# Nanobody variants against a Bacillales phosphotyrosine protein phosphatase I domain-containing protein

Target sequence: MKILFVCTDNFTRSVIAEFCMKKYLKITNNNSVRVASSGIRANSDISKYSSIHFEIMEELDIDTSDFKRTQFDETFFEEFNVIIGMSELHKDYIKQHYNRDIFLFNEVLDGQKTPVNISSPDSDDFLEQMNQLVRYIENSVPNLLKNLEKVEYSLSTKTVNRSSSLK

Starting nanobody, numbered sequentially along the chain: QWQLVESGGGLVQAGGSLRLSCTASGFTGDIRTMAWYRQTAGNEREWVARIFPGGYLLYAKSVKGRFTISRDNAKNTVYLQMNSLKPEDTAVYYCATRVREGGRKSEKHWGQGTPVTVSS

Co-folded model of the target and the binder:
């Protein structure tokens, strides 16, 4: 299974998800799942964001040394089995530009279409909110993966039935 | 050979103040996060305060507004100013530092601990 997390700029939310999952896969010795992240506007988003989440992840023993900011590309629909948006904005962009449907992070986790939000760097409690975001995603990863494995099994069963003689 | 040397612990009355310090020396790698933890008998170590390489500060809810973490980068020394001390602050206080030694992965290192007793 190949998982792609998608946000806007591929700097914060999708990166946290990628590297939290990579740590979990390494700790559980799971070599059958691959994970990456990208952004729908990674090349054109010049917004200035704090990098504190990389330091928070380091404190949690999450190795982010392989991080590379990556623009979402339509060839990723062929490369990745599962594409997960961090909010409805990402889902809507993908639908509008590629006519493809993707799941949301919280939709897979607990069935809710709520966004994984990020605070403005200018907010008074930004550091605390960023710490809570990293911990939320880290704690969500085991159940997220478990739920993704259930979905992939169902799709594989449907794919086999769909391959019957439709010519 | 690396060392983390804590000092400043002791006995103090409730409402009093103490200042802990911890000096990191002999590390060949890049010193990242420095933090204070504390431990009471029979319990797990709990995080108290953390200072990130970028200067960001985080505090445990139980100490926010009473404790202040700071760092002297020239001396590789982290401080914990503890004000308005309560009997429930009684613990062994541990310095911790994260060091990136070769490659890109970092590891956490611990001091020996300095005891703090707050009498009622």
């Amino acid at each position: 299974m190949k998982i792609l997390f998608v946000c806007t700029d591929n700097f914060t939310r999708s990166v946290i998800a990628e590297f939290c999952m990579k740590k979990y896969l390494k700790i559980t010795n799971n070599n059958s799942v691959r994970v990456a992240s990208s952004g729908i506007r990674a090349n054109s988003d010049i917004s200035k964001y704090s990098s504190i989440h990389f330091e928070i992840m380091e404190e949690l023993d999450i190795d982010t040394s392989d991080f590379k900011r990556t623009q979402f590309d339509e060839t990723f629909f062929e490369e990745f089995n599962v594409i997960i948006g961090m909010s409805e904005l990402h889902k809507d962009y993908i639908k509008q530009h590629y006519n493809r449907d993707i799941f949301l992070f919280n939709e897979v986790l607990d069935g809710q279409k709520t966004p994984v939000n990020i605070s403005s760097p200018d907010s008074d409690d930004f550091l605390e909110q960023m710490n809570q975001l990293v911990r939320y995603i880290e704690n969500s990863v085991p159940n997220l993966l478990k739920n993704l494995e259930k979905v992939e099994y169902s799709l594989s069963t449907k794919t086999v039935n769909r391959s019957s003689s439709l010519k | 050979q690396w060392q983390l040397v804590e000092s400043g612990g002791g006995l103090v009355q409730a409402g009093g103040s103490l200042r802990l310090s911890c000096t990191a020396s002999g590390f060949t790698g890049d010193i990242r996060t420095m933090a204070w933890y504390r431990q009471t008998a029979g319990n797990e170590r709990e995080w108290v305060a953390r200072i990130f390489p970028g200067g960001y500060l985080l505090y445990a809810k139980s100490v926010k507004g009473r404790f202040t973490i700071s760092r002297d980068n020239a001396k590789n020394t982290v401080y914990l100013q503890m004000n308005s001390l309560k009997p429930e602050d009684t613990a062994v206080y541990y310095c911790a530092t994260r060091v990136r030694e070769g490659g890109r992965k970092s590891e956490k290192h611990w001091g020996q601990g300095t005891p703090v007793t707050v009498s009622s």

All structures were computer models, and effects on binding were predicted from them rather than measured.

1. Mutating the nanobody from L to I at position 57 left the ranking about the same. Both side chains only grazed target L127 from CDR2, so the starting design remained the parent, the best design so far.

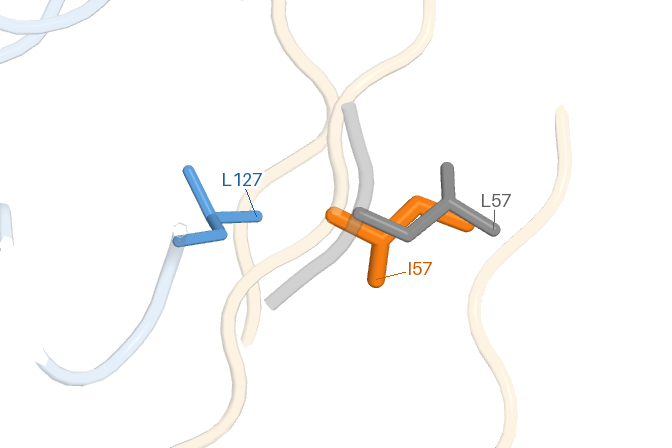
L to I at position 57 near target L127, with the old side chain gray, the new one orange and the target blue. Throughout, dashed lines are the polar contacts of just the one model drawn; the text goes by what most predictions agree on, which may be fewer bonds.

2. K to Q at position 105 with S to H at position 106 ranked worse than the parent. In CDR3, K105 had made no consistent contact, while S106 had hydrogen-bonded to and rested against target E58. Histidine may have been too bulky there, but the design could not be placed reliably on the target.

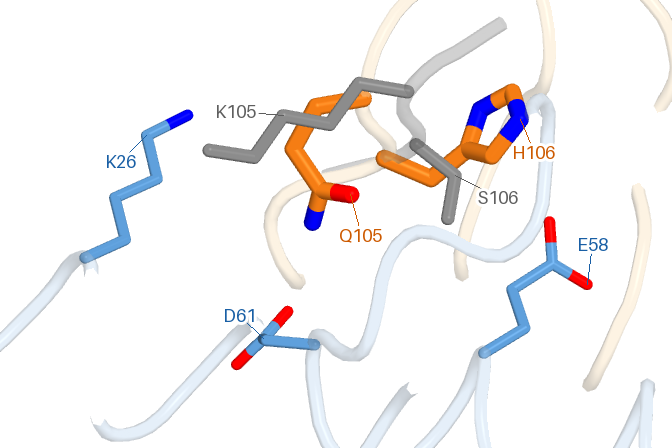
Q105 and H106 overlaid on the parent's pose, near target K26, E58 and D61.

3. F to V at position 52 with L to N at position 58 was predicted to bind far worse. These CDR2 residues had covered helical surface, F52 against target I52, E55 and I56, and L58 against target L127, E128 and N131. No dependable binding mode emerged, plausibly because the replacements offered less hydrophobic surface.

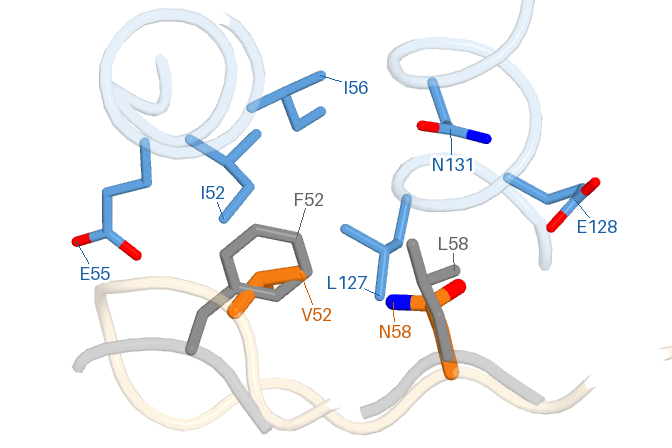
V52 and N58 overlaid on the parent's pose, near target I52, I56, L127 and N131.

4. G to R at position 54 with R to N at position 98 ranked far better and became the parent. G54 had only brushed target E55, whereas R54 formed a salt bridge with it. N98 gave up arginine's salt bridges to target E59 and D61, but kept the hydrogen bond to the target's E58 backbone and made one to D61. Elsewhere, binder Y37, K108 and R50 gained hydrogen bonds to the target's E59 side chain, E59 backbone and N131, respectively, while binder S106 lost its bond to target E58. The shorter asparagine may have let its neighbors approach, though neither mutation was tested alone.

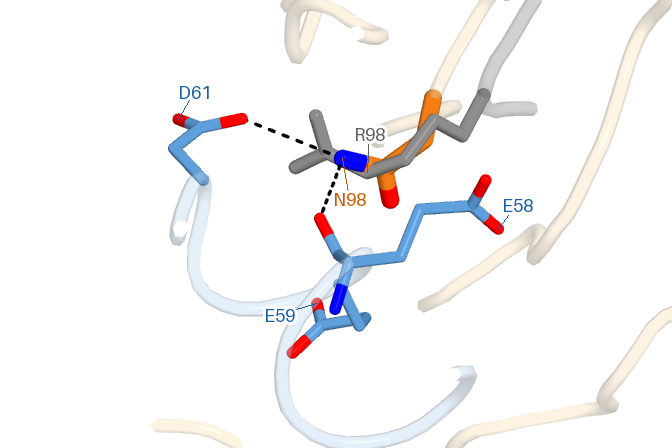
R to N at position 98, beside target E58, E59 and D61.

5. With R to Y at position 100 and E to H at position 107, the design ranked far worse. R100 had formed a salt bridge with target E58, while E107 had scarcely reached target D61. Losing the charge pair was a plausible cause, although the new interface was too uncertain to read.

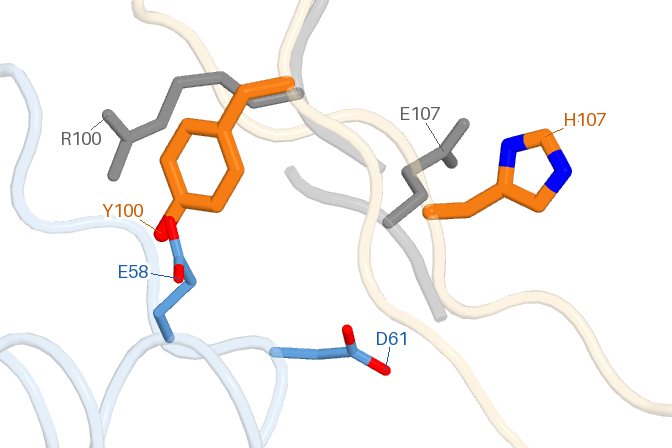
Y100 and H107 overlaid on the parent's pose, near target E58 and D61.

6. F to P at position 52 and N to E at position 98 together gave far worse predicted binding. Proline removed the ring that had lain against target E55 and I56. Glutamate put negative charge where N98 had met the target's acidic E58, E59 and D61. Either could have explained the lack of a reliable pose.

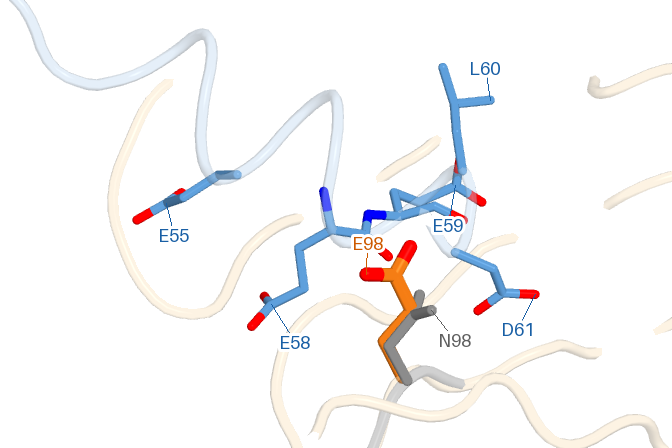
E98 overlaid on the parent's pose, near target E58, E59 and D61.

7. The single mutation L to Y at position 57 ranked far worse. Leucine had made only marginal contact with target L127, so the contacts did not explain the drop or the uncertain placement. Since isoleucine had been tolerated, the larger ring perhaps disturbed CDR2 itself.

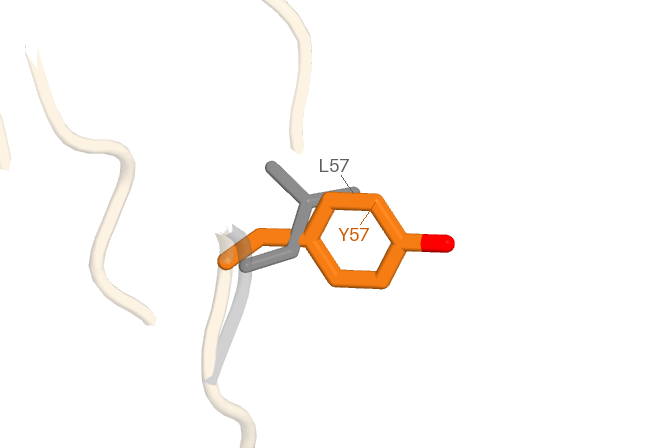
Y57 overlaid on the parent's pose, with no target residue close enough to draw.

8. R to Y at position 50 plus L to V at position 58 was predicted to bind far worse. R50 had formed a salt bridge with target E59 and a hydrogen bond with target N131, while L58 had lain against target L127, E128 and N131. Tyrosine lacked the charge and valine had less reach, which probably mattered, but the modelled complex was unreliable.

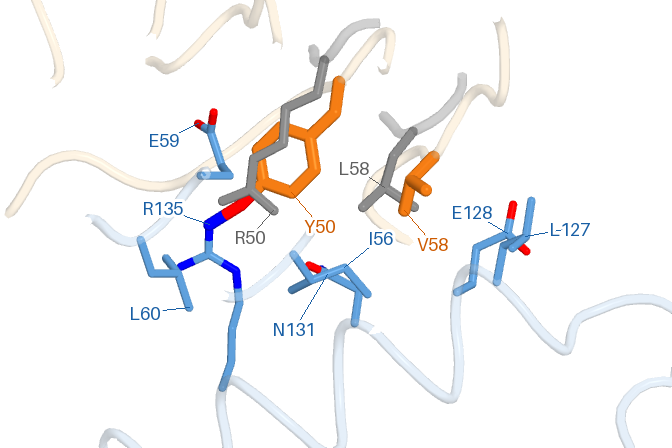
R to Y at position 50 and L to V at position 58, near target E59, L127, E128 and N131.

9. Combining T to R at position 33 with P to H at position 53 ranked far worse. T33, in CDR1, had sat against target E59, and P53 against target E55. The design found no convincing pose, suggesting too little room for at least one of the larger side chains.

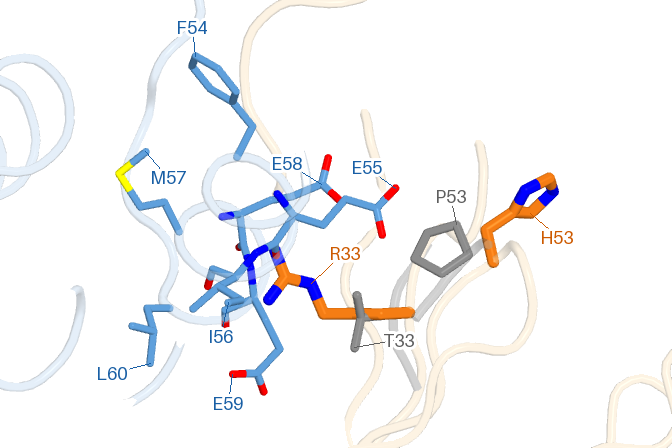
R33 and H53 overlaid on the parent's pose, along target F54 to L60.

10. Y to N at position 56 ranked better and was carried forward. Tyrosine had packed against target I52, whereas asparagine only skimmed target I52 and L127. The aromatic ring was evidently dispensable, but the lighter contact did not itself explain the gain.

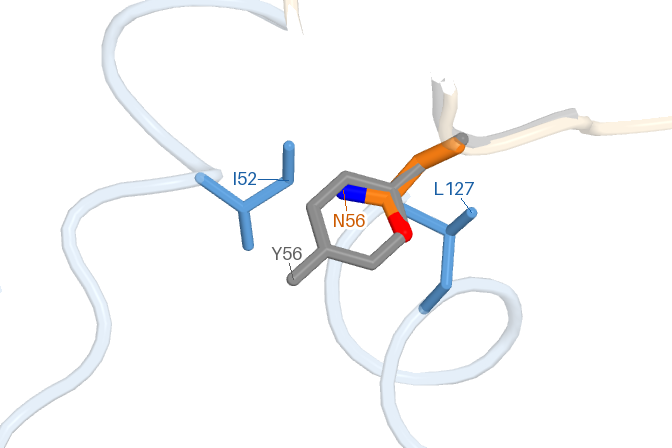
Y to N at position 56, beside target I52 and L127.

11. Predicted binding was far worse with K to N at position 105 and K to L at position 108. K105 had touched target D63, close to the like charge of target K26. K108 had formed a salt bridge with target E59 and hydrogen bonds with that residue's backbone and target D61. Removing a lysine from this acidic patch seemed the likelier cause, though the new contacts could not be established.

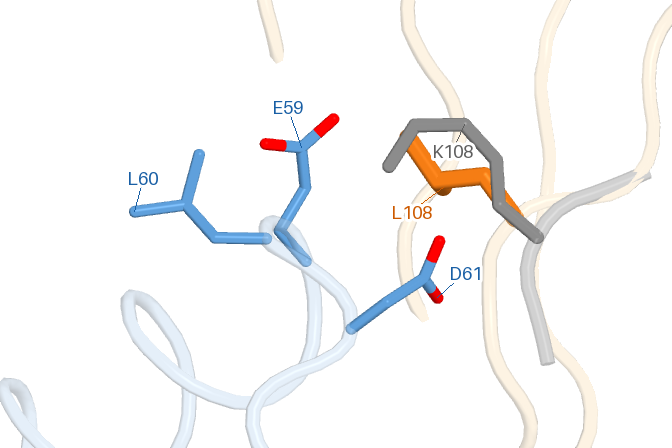
L108 overlaid on the parent's pose, near target E59, L60 and D61.

12. R to S at position 54 with E to R at position 107 was predicted to bind better, and both mutations joined the parent. R54's salt bridge to target E55 and hydrogen bond to target S51 gave way to hydrogen bonds from serine's side chain and backbone to E55. Binder F52 gained packing against target I52, and binder K108 against target E59. R107, like the glutamate before it, hardly touched target D61, but its charge may have suited the acidic surroundings. The gain could not be assigned to either mutation.

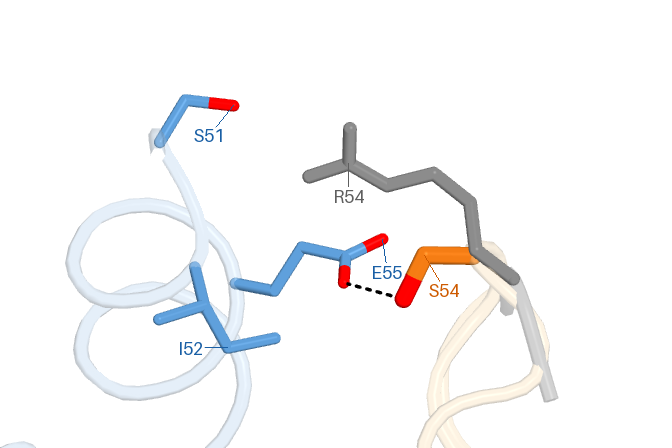
R to S at position 54, beside target S51, I52 and E55.

13. N to R at position 98 with K to R at position 105 ranked far worse. R98 regained salt bridges to target E59 and D61, while R105 lost contact with target D63 and stayed near target K26. Binder T33 and S106 gained hydrogen bonds, but target E59 lost its hydrogen bond from Y37 and salt bridge from R50, and binder R32 no longer packed against target E58. Arginine at 98 may have displaced a better network.

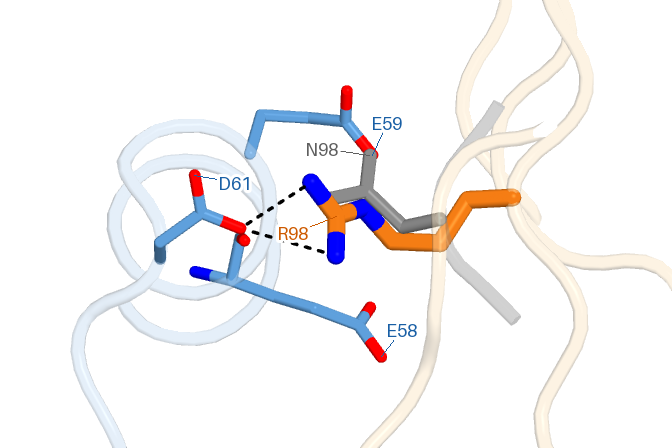
N to R at position 98, beside target E58, E59 and D61.

14. The design carrying F to W at position 52 and S to H at position 106 ranked far worse. F52 had fitted against target I52, E55 and I56, and S106 against target E58. Both replacements were larger, so crowding was plausible, but there was no trustworthy pose to confirm it.

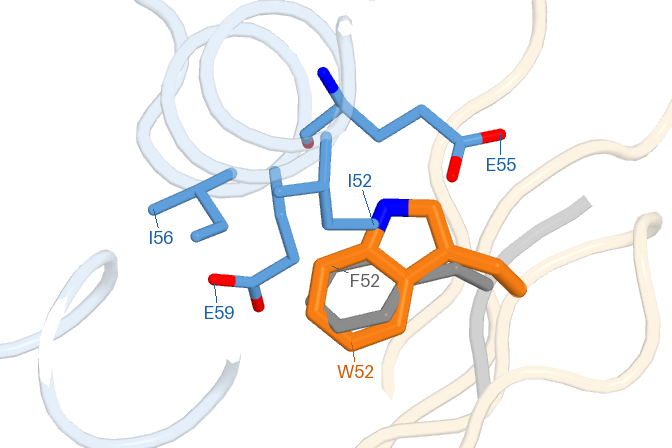
W52 overlaid on the parent's pose, near target I52, E55, I56 and E59.

15. N to D at position 56 with N to R at position 98 was predicted to bind far worse. D56 rested against target I52, as N56 had in this parent, but brought negative charge toward an acidic surface. R98 traded hydrogen bonds for salt bridges to target E59 and D61. Although binder T33 and S106 gained hydrogen bonds, Y37 and R50 lost theirs to target E59 and N131, respectively, and binder R32 lost its packing against target E58. The resemblance to design 13 implicated R98 without isolating it.

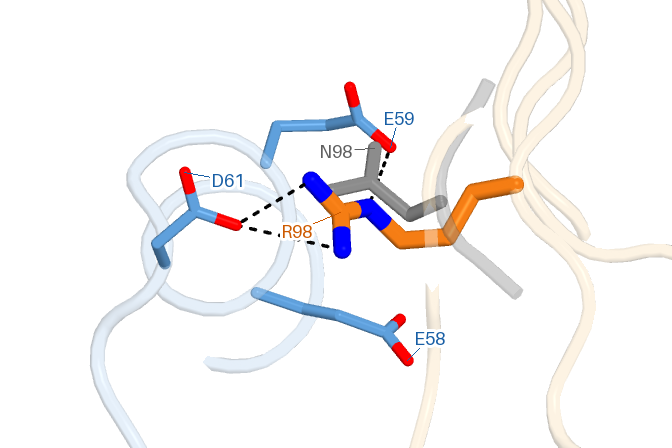
N to R at position 98, with target E58, E59 and D61.

Design 12 was the best overall and ranked far better than the start. It carried G to S at position 54, Y to N at position 56, R to N at position 98 and E to R at position 107.

Final sequence: QWQLVESGGGLVQAGGSLRLSCTASGFTGDIRTMAWYRQTAGNEREWVARIFPSGNLLYAKSVKGRFTISRDNAKNTVYLQMNSLKPEDTAVYYCATNVREGGRKSRKHWGQGTPVTVSS

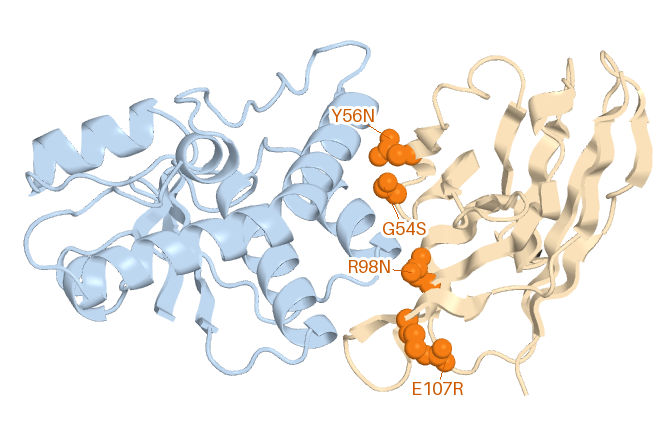
The final complex, with the target pale blue, the binder pale orange and side chains that differ from the start as orange spheres.

The predictions favored a binder that surrounded the target's acidic E55, E58, E59 and D61 with hydrogen-bond donors and well-placed positive charges. Binder R32 and R100 paired with target E58, while binder Y37, R50 and K108 converged on target E59. The best combinations had small, neutral, polar residues at binder positions 54, 56 and 98, even where arginine offered salt bridges. Hydrophobic packing came from binder F52 against target I52 and I56, and binder L58 against target L127.

The predictions disfavored tyrosine at binder position 57. On the weaker evidence of paired mutations, they also argued against resizing F52, replacing L58 with valine or asparagine, enlarging T33, P53 or S106, removing the charge of R50, R100 or K108, and placing arginine or glutamate at position 98.